# Designing a minibinder against ribosomal protein bL21

The target is the bacterial large ribosomal subunit protein bL21.

Target sequence: MFAVFESGGKQHRVAEGEVVRLERLDGAPGDTIVFDRVLMIAEGDDVAIGEPLVEGGQVTGEVVGQGRGKKIRVIKFKRRKNYLRKKGHRQAFTDVRITAINR

Starting binder sequence: QEEEEEEEEEGGGASKAERLRRLRRAMRLILNFFRENPEEYAGEPGLFSKIYRAFRRKRRRIAAQ

Here is the predicted structure of the unmutated complex.
Amino acid sequence: MFAVFESGGKQHRVAEGEVVRLERLDGAPGDTIVFDRVLMIAEGDDVAIGEPLVEGGQVTGEVVGQGRGKKIRVIKFKRRKNYLRKKGHRQAFTDVRITAINR
Amino acid sequence: QEEEEEEEEEGGGASKAERLRRLRRAMRLILNFFRENPEEYAGEPGLFSKIYRAFRRKRRRIAAQ
Repeated sequence: MFAVFESGGKQHRVAEGEVVRLERLDGAPGDTIVFDRVLMIAEGDDVAIGEPLVEGGQVTGEVVGQGRGKKIRVIKFKRRKNYLRKKGHRQAFTDVRITAINR
Repeated sequence: QEEEEEEEEEGGGASKAERLRRLRRAMRLILNFFRENPEEYAGEPGLFSKIYRAFRRKRRRIAAQ
């Protein structure tokens, strides 16, 4: 079972128990965040798609920590000629462990 | 002029048309996400078939209102 939800203007696919790295969100480690911008939920053969958000859909997570962009260097060139090489500031992110996917 | 008294301004159709537009946008967002992140559907056999089936079912349901 997994869901696709939107946070920080980007979409993320997550399953319960996974840690996802999101654009910076407010929160300290241990805080609970509920994401209600869910685009789809897939459970086995059952797929729910929103218009555009799944009504009643929620992804619940627990903040694992806050951080900044990793020291990315030459490795990003193998990814897609990437903008990160132009110099990153510090790209803040929030790691969140997904604890529940509900509708 | 026998029947142009009230043109079918598709009066209530706006709600149906709006739902269809929102559904297509949702589908575009989901497909674009997986196209840009192919590793996110690896290991999910038949995922696109399931998504498309769900989309067609909703589209059909909206059109039948």

All structures and binding effects here are model predictions, and experiments might show something different.

## 1. G12A and L47F

The G12A/L47F variant is predicted to bind far more strongly than the starting design. Binder position 12, in a loop, makes no lasting target contact with either residue. In helix 3, F47 rests against target F2 as the leucine did, and pairing two aromatic rings may improve the fit. Helix 1 also gains contacts with target L39, I49 and P52, although a few others at F2 and V4 disappear. Neither substitution can be credited alone, and both enter the baseline, the best design so far.

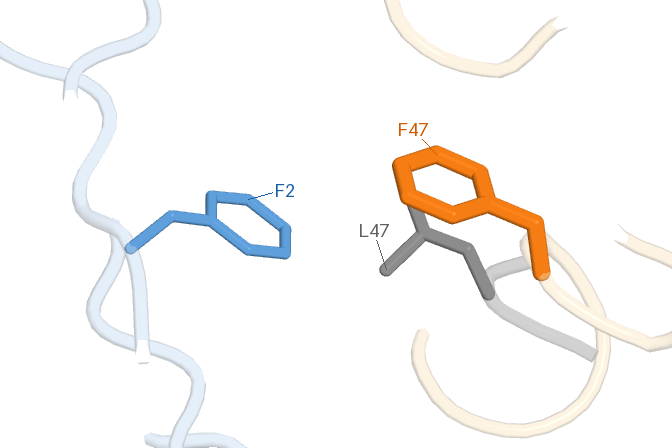
L47F beside target F2, with the old side chain gray, the new one orange and the target's residues blue. The close-ups each come from a single predicted structure, whose polar contacts are dashed; the text counts only contacts that most of the models share.

## 2. R22K and I51A

The computed effect of R22K with I51A is strongly unfavorable. In helix 1, K22 keeps the arginine's contacts with target E51 and P52. In helix 3, A51 loses the isoleucine's contact with target M40 and only grazes V47 and I49. Lost hydrophobic bulk is a plausible cause, though the substitutions are not separated. Neither is kept.

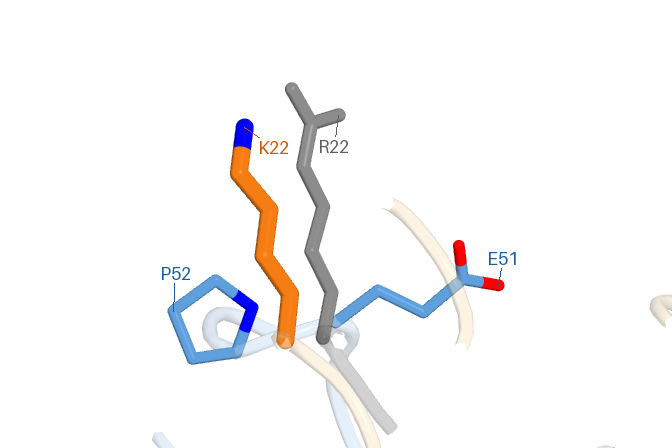
R22K beside target E51 and P52.

## 3. F33L

Predicted binding with F33L worsens. The binder's F33, in helix 1, lies across target strand residues Q11, H12 and R13. Leucine touches all three and adds V4, so lost contacts do not explain the result. A flat ring may simply cover this strand better, and the baseline keeps it.

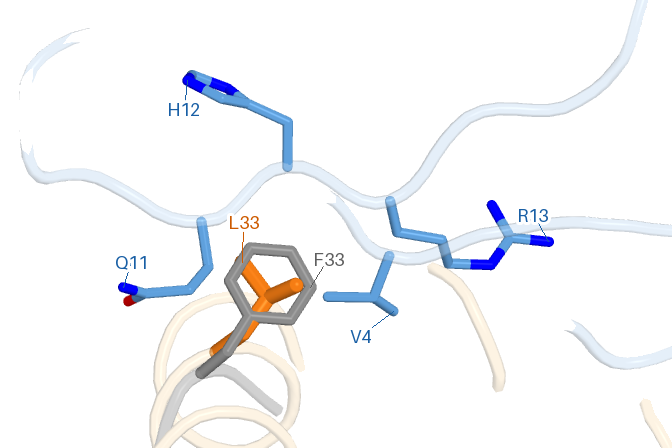
F33L with target V4, Q11, H12 and R13.

## 4. L29K

With L29K in place, the target is expected to be engaged less well than by the baseline. This helix 1 position still touches target L39, and the lysine adds a salt bridge to target E6, but it also approaches the target's positive R37. Repulsion, or the cost of stripping water from a charge, may outweigh the new pairing. Leucine stays.

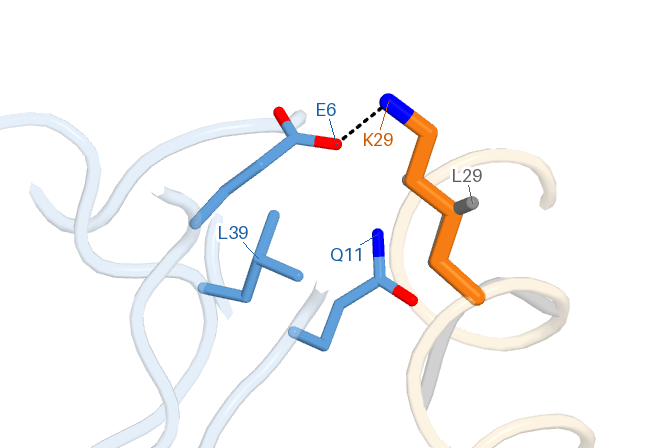
L29K with target E6, Q11 and L39.

## 5. G43K

Modelled binding by the G43K variant surpasses that of the baseline. The helix 2 glycine has no persistent target contact, and the lysine sits near target R13, a like charge that cannot readily explain a gain. The benefit may be indirect, since lysine favors a helix more than glycine does. Binder E40 now forms a salt bridge with target R13, and binder E44 reaches target F2, while binder F47 replaces I51 against target M40. G43K joins the baseline.

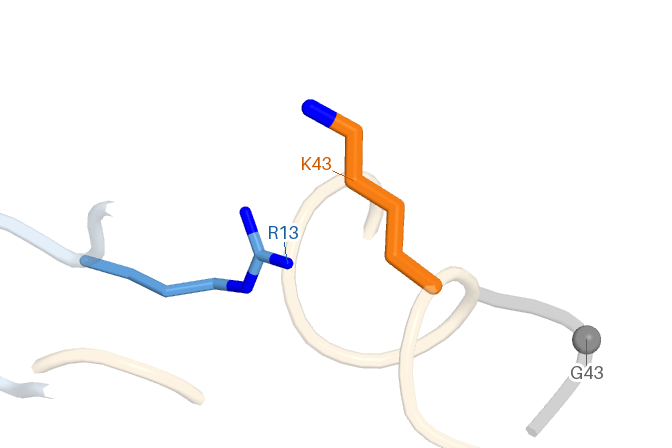
G43K near target R13, with the old binder laid onto the new pose.

## 6. F33L

The F33L variant is expected to show weaker binding than the updated baseline. Leucine again meets target V4 as well as Q11, H12 and R13. Elsewhere, the hydrophobic contacts shuffle and binder K50 loses its salt bridge to target D45. A setback in both backgrounds suggests a preference for the ring, which is retained.

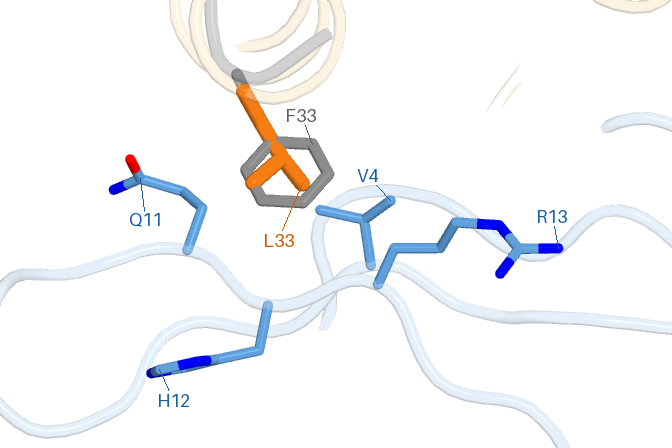
F33L against target V4, Q11, H12 and R13.

## 7. F33L and Y41F

Together, F33L and Y41F have a strongly unfavorable predicted effect. Binder L33 makes the same contacts as in design 6, while binder F34 loses target V4. Position 41, in helix 2, has no stable target contact with or without its hydroxyl. The drop exceeds that for F33L alone, so Y41F may add an indirect cost. Both are dropped.

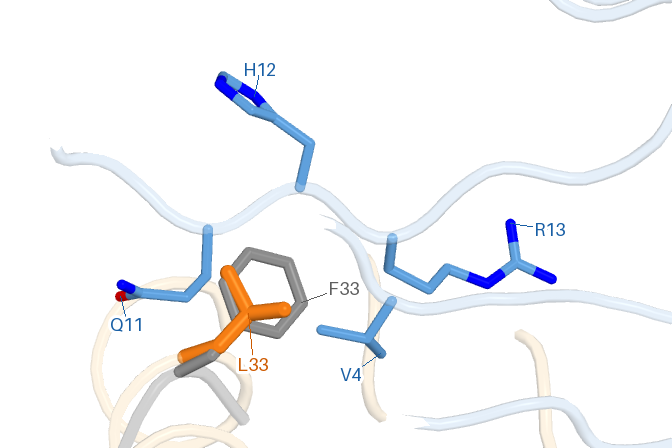
F33L and target residues V4, Q11, H12 and R13.

## 8. I51T

Computed binding with I51T roughly holds. In the current baseline, binder I51 leans on target I49, whereas the smaller, polar threonine only brushes target M40, V47 and I49. Close packing here therefore seems dispensable. Threonine preserves a branched shape that the alanine of design 2 lacks, which might matter, but that design also differs elsewhere. The baseline keeps I51.

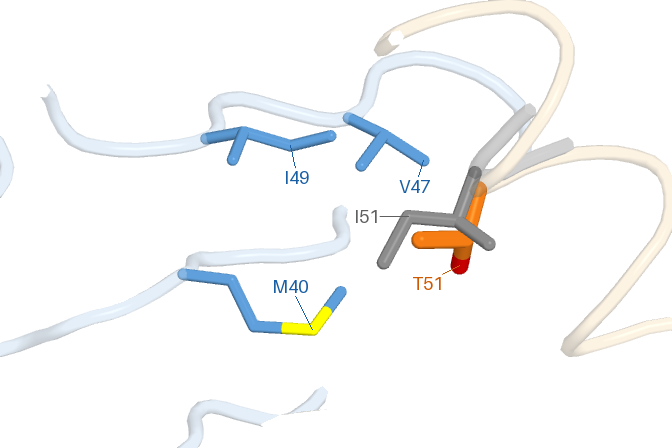
I51T near target M40, V47 and I49.

## 9. L29K

With L29K on the current baseline, the target is predicted to be engaged less well. The lysine touches target Q11 and L39 and pairs with E6, again close to the target's R37. As in design 4, a new salt bridge apparently fails to repay the loss of a hydrophobic side chain, and the substitution is discarded.

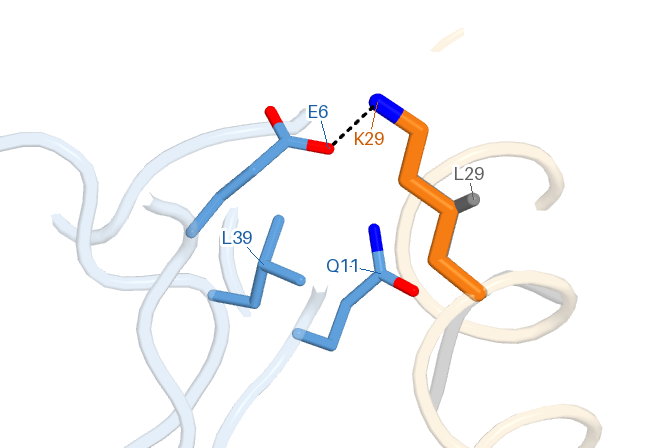
L29K beside target E6, Q11 and L39.

## 10. L23P

Predicted binding by the L23P variant trails far behind the baseline. Binder L23 sits against target I49; proline contacts target E51 instead, and binder R19 loses its salt bridge to that glutamate. Proline cannot donate a backbone hydrogen bond, so it probably distorts helix 1 besides removing a hydrophobic contact. L23 stays.

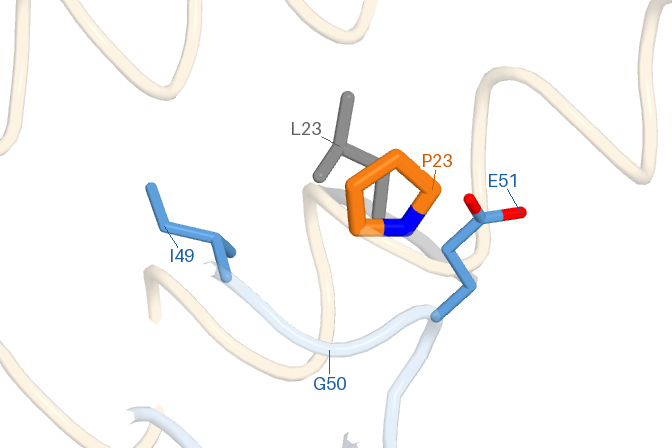
L23P with target I49, G50 and E51.

## 11. E44Y

The E44Y variant is expected to bind much more weakly than the baseline. From a binder loop, E44 touches target F2 and forms a salt bridge with target R13. Tyrosine lies against both but offers no negative charge. That charge may be especially useful with binder K43 also near the arginine, and the glutamate is retained.

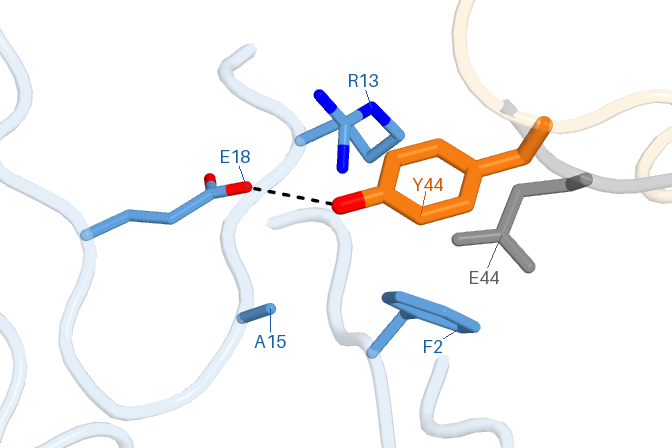
E44Y with target F2, R13, A15 and E18.

## 12. A54L

The modelled effect of A54L is strongly unfavorable. The small helix 3 alanine fits against target V47 and I49. The leucine variant cannot be placed reliably on the target, so its contacts are unknown. A reasonable inference is that there is too little room for a larger side chain. A54 remains.

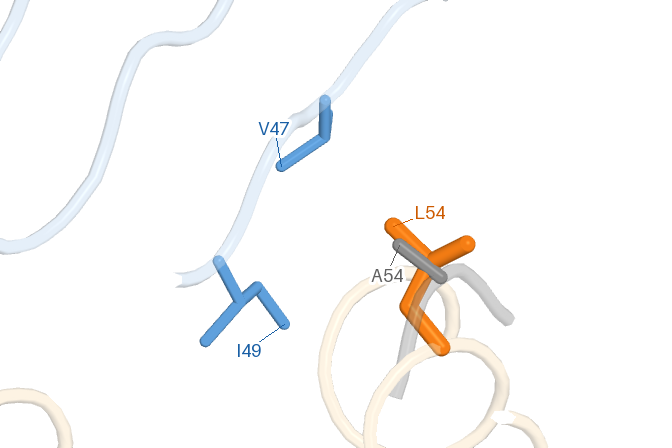
A54L with target V47 and I49.

## 13. Y41F and K50R

Predicted binding with Y41F and K50R stays about level. Binder position 41 still makes no lasting target contact. In helix 3, R50 keeps the lysine's hydrogen bond to the backbone of target G44 but gives up the packing and salt bridge with target D45. That bridge appears expendable here, unless another change compensates. The baseline is unchanged.

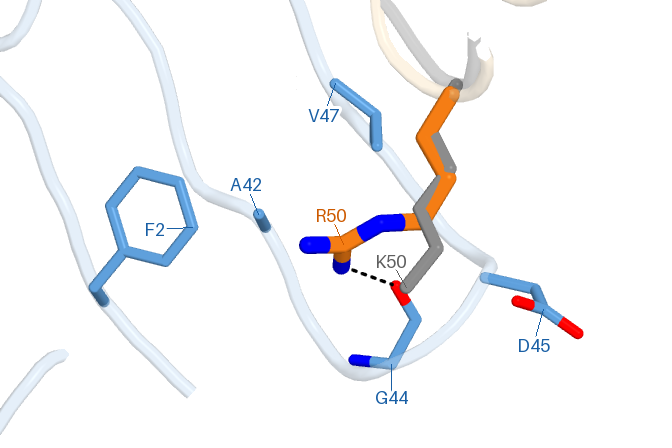
K50R among target F2, A42, G44, D45 and V47.

## 14. F33L and K50R

With F33L and K50R in place, modelled engagement of the target is far poorer than the baseline's. Binder L33 again touches target V4 and Q11 through R13, while binder R50 holds target G44 but loses D45. The penalty is larger than for F33L alone, suggesting that a substitution tolerated in one setting can cost more once another site is weakened. Neither is adopted.

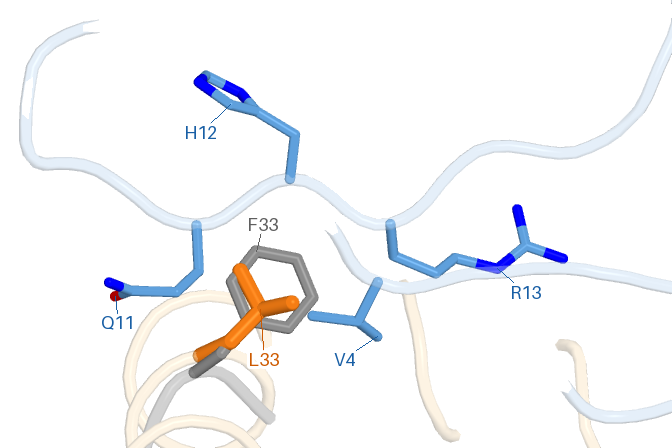
F33L beside target V4, Q11, H12 and R13.

## 15. E7D and K58H

Computed binding by the E7D/K58H variant resembles that of the baseline. Binder loop position 7 has no consistent target contact either way. In helix 3, H58 preserves the hydrogen bond to the backbone of target I49 and still lies against target E51, with a hydrogen bond replacing the salt bridge. A polar donor may be enough here. Neither substitution is carried forward.

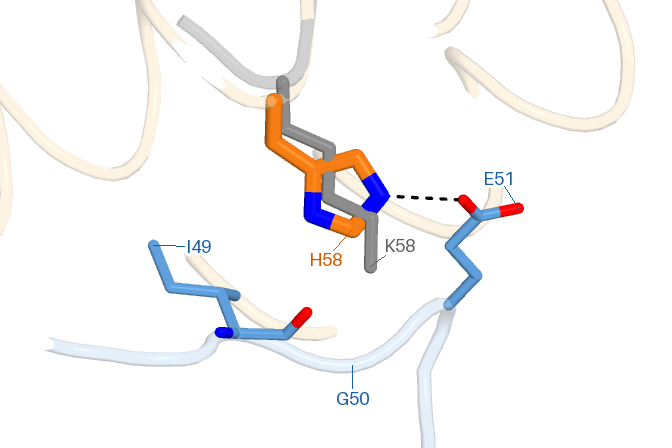
K58H with target I49, G50 and E51.

## 16. L29S

The L29S variant is predicted to show far weaker binding than the baseline. Serine scarcely reaches target L39, which the leucine contacts well. The milder penalty for lysine fits this picture, since its long carbon chain still reaches that residue. Nonpolar coverage seems to be what counts, and binder L29 stays.

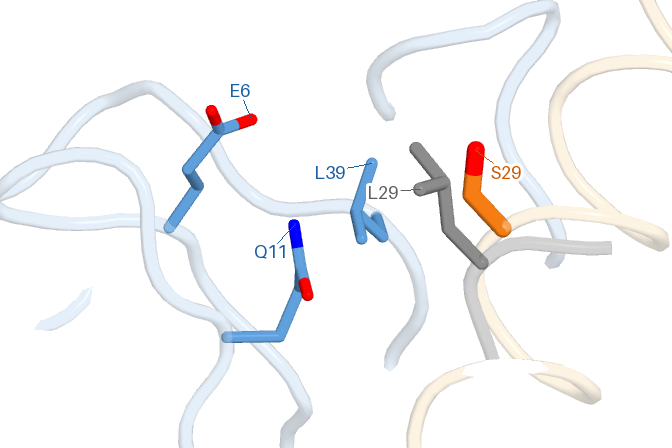
L29S with target E6, Q11 and L39.

## 17. L29K and Y41F

The predicted effect of L29K with Y41F is unfavorable. Binder K29 pairs with target E6 and touches Q11 and L39, while binder F41 has no steady partner on the target. The close approach to target R37 is absent this time, so repulsion is unlikely to be the whole explanation for lysine's poor showing. Neither substitution is kept.

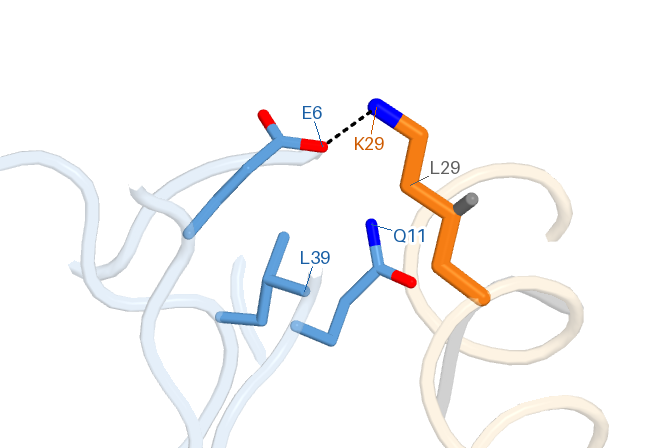
L29K near target E6, Q11 and L39.

## What the target wants from a binder

The best overall is design 5, which carries G12A, L47F and G43K and is predicted to bind far better than the start, with a confidently modelled interface.

Final binder sequence: QEEEEEEEEEGAGASKAERLRRLRRAMRLILNFFRENPEEYAKEPGFFSKIYRAFRRKRRRIAAQ

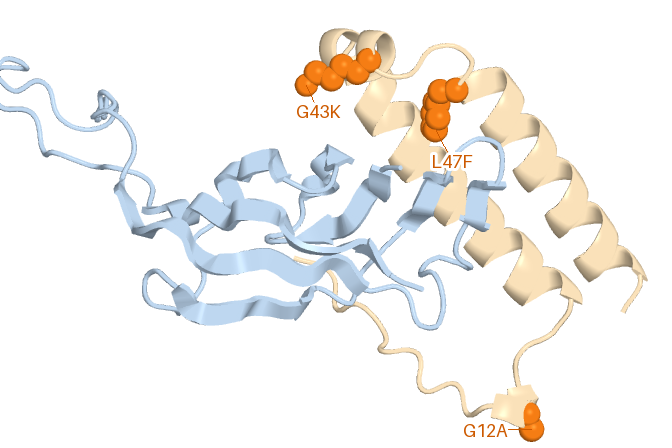
The final complex, with the target pale blue, the binder pale orange and the side chains that differ from the start as orange spheres.

The predictions favor well-fitted hydrophobic side chains over the target's strands. In binder helix 1, that means L23 against target I49, L29 against target L39, and aromatic F33 across target Q11 to R13. In helix 3, they favor a small A54 against target V47 and I49, and probably F47 against target F2 and M40, though its benefit is never separated from G12A.

Among polar positions, the predictions favor an acidic binder residue 44 paired with target R13, and lysine over glycine at binder position 43, perhaps for helix stability. Binder positions 50 and 58 look more tolerant, with their hydrogen bonds to the target backbone preserved in the substitutions tried, and position 51 accepts threonine.

In the binder, the predictions argue against proline at 23, lysine or serine at 29, leucine at 33, tyrosine at 44, added bulk at 54, and the combination of R22K with I51A.